Mutations in an antibody Fv modelled against a DUF86 domain-containing protein

Target, a DUF86 domain-containing protein from Pseudomonadota: MERDPRSFLWDARTSADAILRYTAGKTEAAYLADDMLRAAVERHFEIIGEALNRLAKTAPDIAARIPELARAVAFRNLLIHGYATVDDPTVWRTTQEDVPGLRAIVAALLAELGDMPGPQTA

Starting Fv: VH: EVQLVQSGAEVKKPGESLKISCKGSGYDFPVYAIAWVRQMPGKGLEWMGMIIPKLSLIRYSPSFQGQVTISADKSITTAYLQWSSLKASDTAMYYCARSDEFEGIEKYYWGQGTLVTVSS VL: DIVMTQTPLSSPVTLGQPASISCRSSQSLLNNRGDNKLSWLQQRPGQPPRLLIYKASNRASGVPDRFSGSGAGTDFTLKISRVEAEDVGVYYCMQTLQVPRTFGGGTKVEIK

A model of the two together, with the target as the first chain:
Amino acid sequence: MERDPRSFLWDARTSADAILRYTAGKTEAAYLADDMLRAAVERHFEIIGEALNRLAKTAPDIAARIPELARAVAFRNLLIHGYATVDDPTVWRTTQEDVPGLRAIVAALLAELGDMPGPQTA
Amino acid sequence: EVQLVQSGAEVKKPGESLKISCKGSGYDFPVYAIAWVRQMPGKGLEWMGMIIPKLSLIRYSPSFQGQVTISADKSITTAYLQWSSLKASDTAMYYCARSDEFEGIEKYYWGQGTLVTVSS
Amino acid sequence: DIVMTQTPLSSPVTLGQPASISCRSSQSLLNNRGDNKLSWLQQRPGQPPRLLIYKASNRASGVPDRFSGSGAGTDFTLKISRVEAEDVGVYYCMQTLQVPRTFGGGTKVEIK
Repeated sequence: MERDPRSFLWDARTSADAILRYTAGKTEAAYLADDMLRAAVERHFEIIGEALNRLAKTAPDIAARIPELARAVAFRNLLIHGYATVDDPTVWRTTQEDVPGLRAIVAALLAELGDMPGPQTA
Repeated sequence: EVQLVQSGAEVKKPGESLKISCKGSGYDFPVYAIAWVRQMPGKGLEWMGMIIPKLSLIRYSPSFQGQVTISADKSITTAYLQWSSLKASDTAMYYCARSDEFEGIEKYYWGQGTLVTVSS
Repeated sequence: DIVMTQTPLSSPVTLGQPASISCRSSQSLLNNRGDNKLSWLQQRPGQPPRLLIYKASNRASGVPDRFSGSGAGTDFTLKISRVEAEDVGVYYCMQTLQVPRTFGGGTKVEIK
């Protein structure tokens, strides 16, 4: 049984929230100096991209309403496949420039889909 | 279905330029890496480099850095491998390949290969 | 770059008998998620390569169970329990831990 599309949105929002909390009040210099913070942020980007990739496969109409989806999935593919030494300043900029917008869209979609009507046992 | 279809065989002379192509279909082309792999006659596989088109991210093996250019055109879902001046030692089969990992399962997709022959 | 050393270079085998191919990497292929990032590829004559094994021991879709992979860290083995005529070709290990990706030199499996 495929998971409810709302669970993928929830996973993406939860990880976006974690990134925003972990980076709140920090400078780029503080981020670059903290390897545990960098690892945690990267893991949450991987979770976001995994969730949105599953959303795209199971509920493409909903996924089409997330303009940032393709970039988030590509970023996950970069991180999980070890294609490069990750450019930590680029990861930092993504947390500041892209994550708030993605979080907002995902939250709006969750509010729209709500608990009603919920997923059905087929 | 995911497909990678490469341009046809080429016969060239040393010093000529060449651009070969790999067209991807059946997937969201810009978000996945396309790699190029060389196989010289009777020899093994050599990873040349890769591109993730959505991120404009290109990486070369050190042996191929400065020797070839990897590029892509997202609008026609096509990746390219390009030489400005071919050498006889560029005679080889060239493959494009795409890999993915989804839910812990890895999949690889390979083009059919493009034979490039460089001779006087 | 991670150097991949593959032995033997050639493995002539009687039909129905086992074959074993060794691959050694110059550094550990274990990533921070506990996966050994080692793949085995098969290249039949005149064909592109195909994935047989990923993450050291997982068979790819459609790969017969006579193929098995084992090993960890720097030492890996591909085994074919009973070689069939269709198994003729060249086998490569490839590390997928980092770029540049690197391959072993290949092992030619052929029927004697």

The site considered here comprised target helix residues R43, E46, E50, N53, R54 and K57, most of the helical stretch from A70 to H81, and loop residues G82, Y83 and A84. The starting Fv had no reliable placement on the target. Numbering ran sequentially along each chain, without an antibody numbering scheme. All structures and outcomes came from computation, not from an assay.

Variant 1 changed V to Y at position 31, in heavy-chain CDR-H1, and its complex was predicted to form less readily than that of the starting design. Neither version had a dependable pose, so contacts could not explain why the larger aromatic side chain fared worse. V31 stayed.

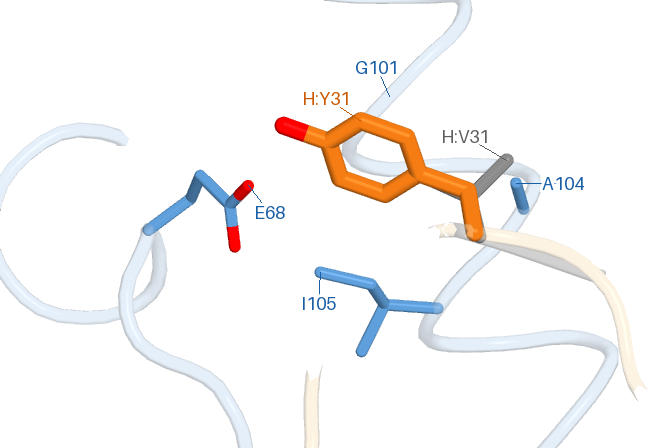
Heavy-chain V to Y at position 31, with the old binder laid onto the new pose, the old side chain gray, the new one orange, and target E68, G101, A104 and I105 blue. The close-ups each come from a single predicted structure, whose polar contacts are dashed; the text goes by what most predictions agree on, which may be fewer bonds.

Variant 2 changed V to T at heavy-chain position 31, which, according to the model, likely diminished binding. Threonine resembles valine in shape but trades a methyl for a hydroxyl. Both results could reflect a preference for a small nonpolar residue, although the placement was again too uncertain to tell. The starting design was retained.

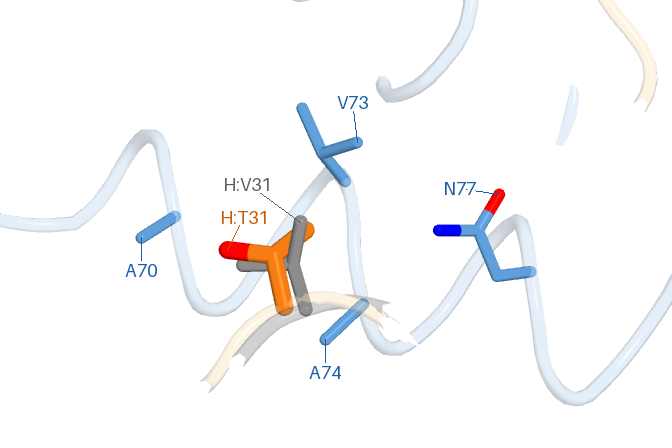
Heavy-chain V to T at position 31, with target A70, V73, A74 and N77.

For variant 3, K to E at position 54 in heavy-chain CDR-H2, binding was expected to be far stronger than for the starting design. The Fv now took a credible pose, with heavy-chain E54 resting against target A70, R71 and A74. A negative charge plausibly suited the neighbourhood of R71 better than a positive one, though no salt bridge appeared. This became the best design so far.

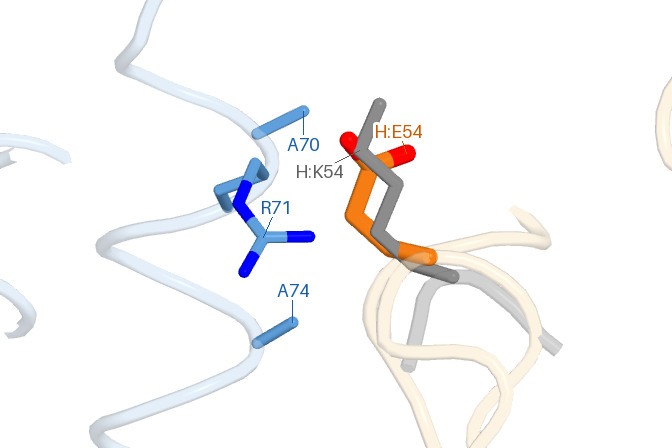
Heavy-chain K to E at position 54, with target A70, R71 and A74.

Variant 4 introduced E to D at position 103, in heavy-chain CDR-H3, and predicted binding stayed about the same. The glutamate had lain against target R54 and formed a salt bridge with it. The shorter aspartate lost both interactions and sat near the like charge of target E50, while heavy-chain A33 lost contact with target Y83. These changes looked unfavorable and did not explain the even result. E103 was kept.

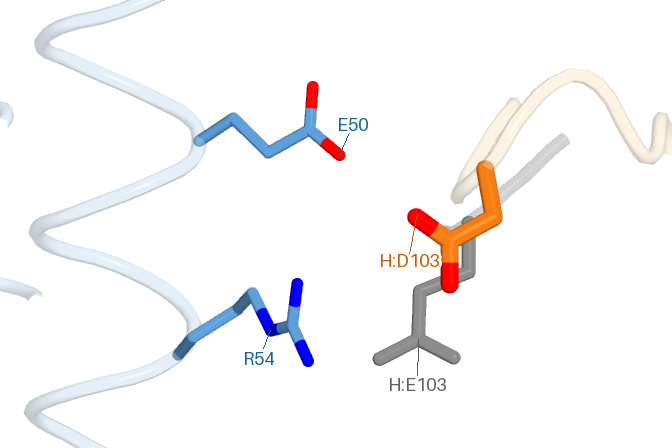
Heavy-chain E to D at position 103, with target E50 and R54.

For variant 5, F to E at position 102 in heavy-chain CDR-H3, the model expected binding to rise. The phenylalanine had leaned on target R54 and K57, whereas the glutamate formed a salt bridge with K57. Heavy-chain D100 also gained a salt bridge to K57, and heavy-chain Y32 a hydrogen bond to target N53. This basic patch seemed better matched by a carboxylate than by an aromatic ring. The mutation was carried forward alongside heavy-chain E54.

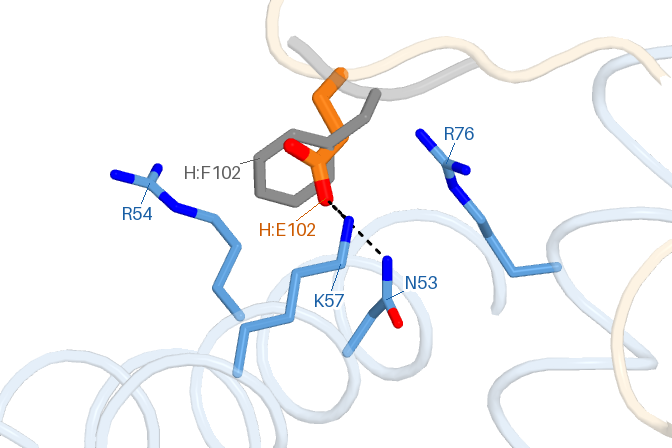
Heavy-chain F to E at position 102, with target N53, R54, K57 and R76.

Variant 6 changed E to K at heavy-chain position 54, and the complex was predicted to form less readily than with the best design so far. Lysine touched the same target residues, A70, R71 and A74. Heavy-chain L55 gained contact with target R71 and light-chain R33 with target R43, while heavy-chain I52 left target Y83 and heavy-chain D100 lost its salt bridge. With the same neighbours at position 54, repulsion from R71 was a reasonable inference. E54 stayed.

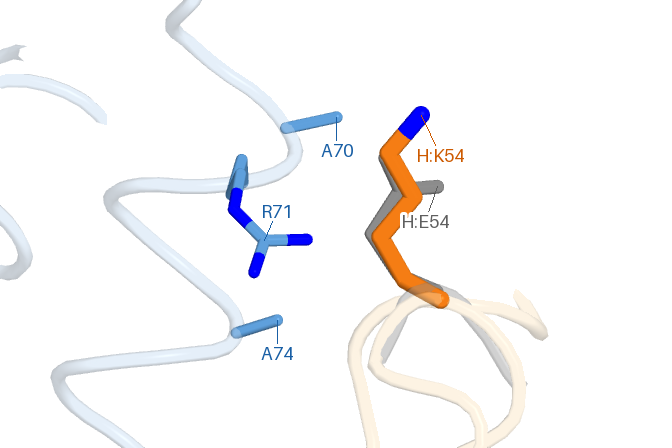
Heavy-chain E to K at position 54, with target A70, R71 and A74.

Variant 7, R to K at position 59 in heavy-chain CDR-H2, likely had little effect on modelled binding. Arginine had rested on target A84, and lysine only grazed target T85. Heavy-chain Y32 lost its hydrogen bond, D100 its salt bridge and E103 its packing against target R54, suggesting that these contacts mattered little. The mutation was not adopted.

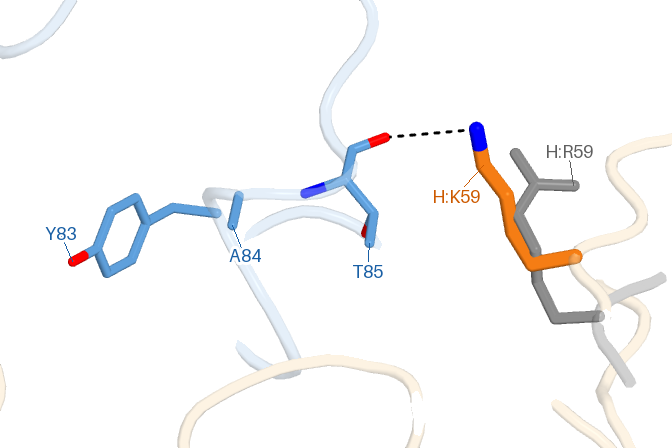
Heavy-chain R to K at position 59, with target Y83, A84 and T85.

For variant 8, R to K at position 101 in light-chain CDR-L3, expected binding was on par with the best design so far. Both side chains hydrogen-bonded to the backbone of target H81 and lay against target Y83, so either long, basic donor seemed adequate. Heavy-chain I52 and S99 lost their contacts with Y83, and heavy-chain D100 its salt bridge, at no evident cost. R101 was retained.

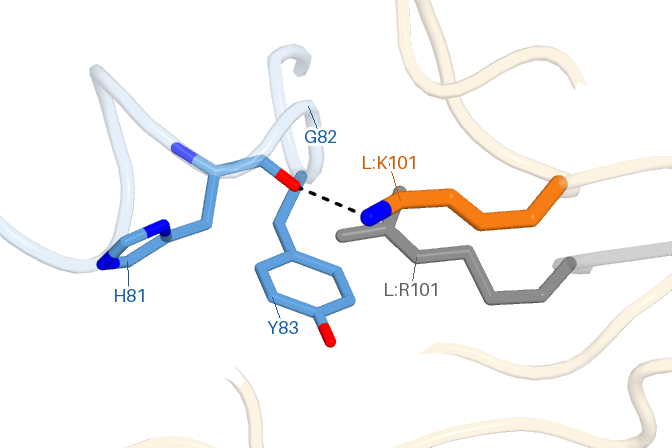
Light-chain R to K at position 101, with target H81, G82 and Y83.

Variant 9 introduced R to W at position 33, in light-chain CDR-L1, and predicted binding weakened. Arginine had formed a salt bridge with target E46, despite sitting near the like charge of target R43. Tryptophan merely brushed E46, and heavy-chain I52 came away from target Y83. Losing the charge pair probably outweighed any relief from repulsion. R33 stayed.

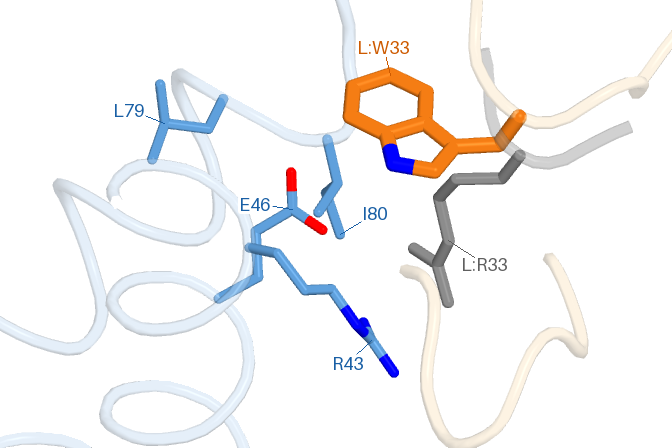
Light-chain R to W at position 33, with target R43, E46, L79 and I80.

For variant 10, E to Q at heavy-chain position 103, the model expected binding to hold. The neutral amide gave up the salt bridge to target R54 and made only glancing contact with it and target E50. Heavy-chain Y32 lost its bond to target N53, and heavy-chain A33 and I52 their packing on target Y83. Like the aspartate, this suggested that the R54 bridge was dispensable. The best design so far was unchanged.

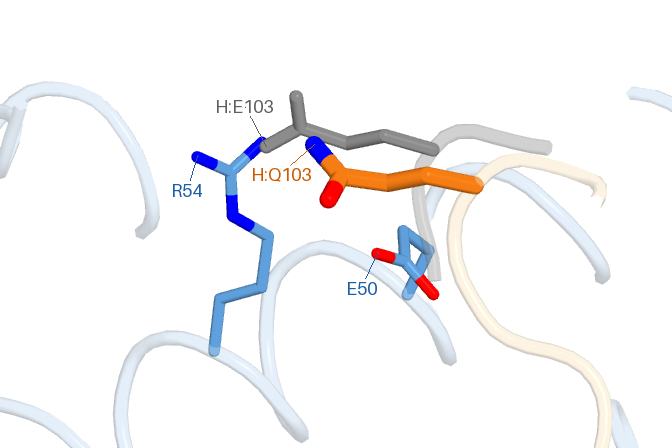
Heavy-chain E to Q at position 103, with target E50 and R54.

Variant 11 changed E to V at heavy-chain position 54, and its complex was predicted to form less readily. Valine still touched target A70 and R71 and added a backbone hydrogen bond to R71, but no longer reached A74. Heavy-chain L55 gained contact with R71, while heavy-chain Y32, I52 and D100 lost interactions with target N53, Y83 and K57, respectively. Since a neutral residue also fell short, glutamate seemed to offer more than the removal of a positive charge, and it was kept.

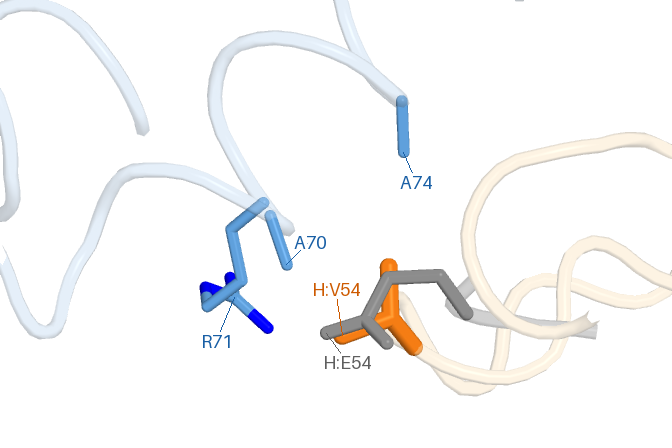
Heavy-chain E to V at position 54, with target A70, R71 and A74.

Variant 12, R to K at light-chain position 33, likely left binding about the same, according to the model. Lysine preserved the salt bridge with target E46 and avoided the close approach to target R43. The heavy-chain Y32, D100 and E103 contacts lost in variant 7 dropped out again. Set beside the tryptophan result, this pointed to positive charge as the useful feature. The mutation was not carried forward.

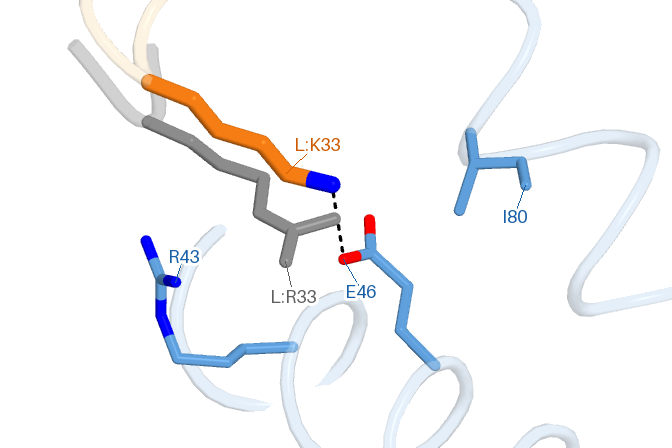
Light-chain R to K at position 33, with target R43, E46 and I80.

Variant 13 introduced S to E at position 99, in heavy-chain CDR-H3, and predicted binding improved. Serine had offered only a hydrogen bond to target Y83. Glutamate also made one, and additionally packed against target H81 and Y83, so its longer reach may have filled the interface better. Heavy-chain D100 lost its salt bridge and heavy-chain E103 its packing on target R54. This became the best design so far.

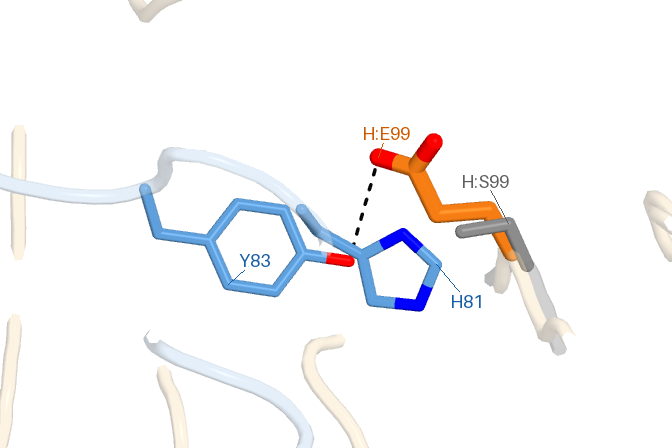
Heavy-chain S to E at position 99, with target H81 and Y83.

For variant 14, E to V at heavy-chain position 54 with heavy-chain E99 now present, the model expected binding to fall. Valine again traded contact with target A74 for a backbone hydrogen bond to target R71, and heavy-chain Y32 lost its bond to target N53. The D100 salt bridge was already absent, so its loss could not explain this decline. E54 stayed.

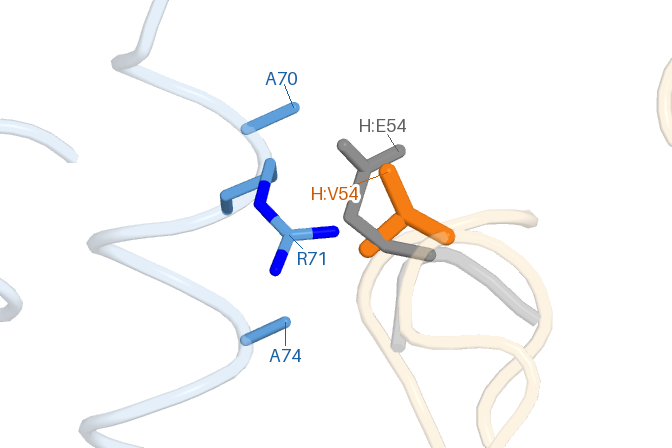
Heavy-chain E to V at position 54, with target A70, R71 and A74.

The best design overall was variant 13: VH: EVQLVQSGAEVKKPGESLKISCKGSGYDFPVYAIAWVRQMPGKGLEWMGMIIPELSLIRYSPSFQGQVTISADKSITTAYLQWSSLKASDTAMYYCAREDEEEGIEKYYWGQGTLVTVSS VL: DIVMTQTPLSSPVTLGQPASISCRSSQSLLNNRGDNKLSWLQQRPGQPPRLLIYKASNRASGVPDRFSGSGAGTDFTLKISRVEAEDVGVYYCMQTLQVPRTFGGGTKVEIK

It carried three heavy-chain mutations: K to E at position 54, S to E at position 99 and F to E at position 102. Its predicted binding was far better than at the start, with moderate confidence in the modelled interface.

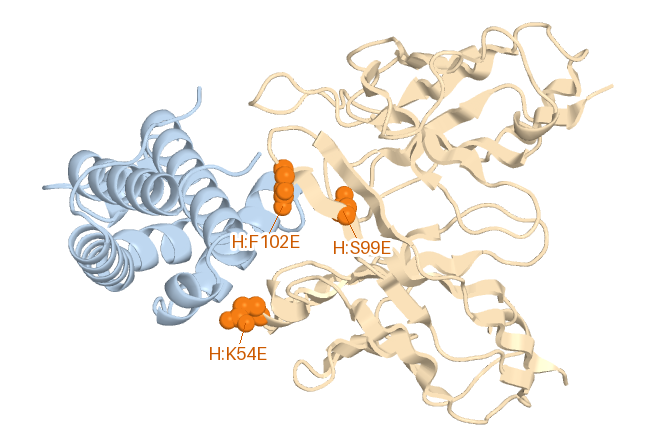
The whole final complex, with the target pale blue, the binder pale orange and the side chains that differ from the start as orange spheres.

Overall, the predictions favored charged residues around a nonpolar centre. Heavy-chain A33, M50 and I52 and light-chain V99 surrounded target Y83, while heavy-chain I52, L55 and L57 covered target L78, although none of these was varied. Heavy-chain V31 lay against target A70, V73 and A74. Glutamate was favored at heavy-chain position 54 beside target R71, at 99 against target H81 and Y83, and at 102 opposite target K57. Either R or K served at light-chain position 33, facing target E46, and at light-chain position 101, facing the target H81 backbone. Heavy-chain positions 59 and 103 tolerated conservative mutations. The predictions argued against K or V at heavy-chain position 54, W at light-chain position 33 and, on evidence from the uncertainly placed starting design alone, Y or T at heavy-chain position 31.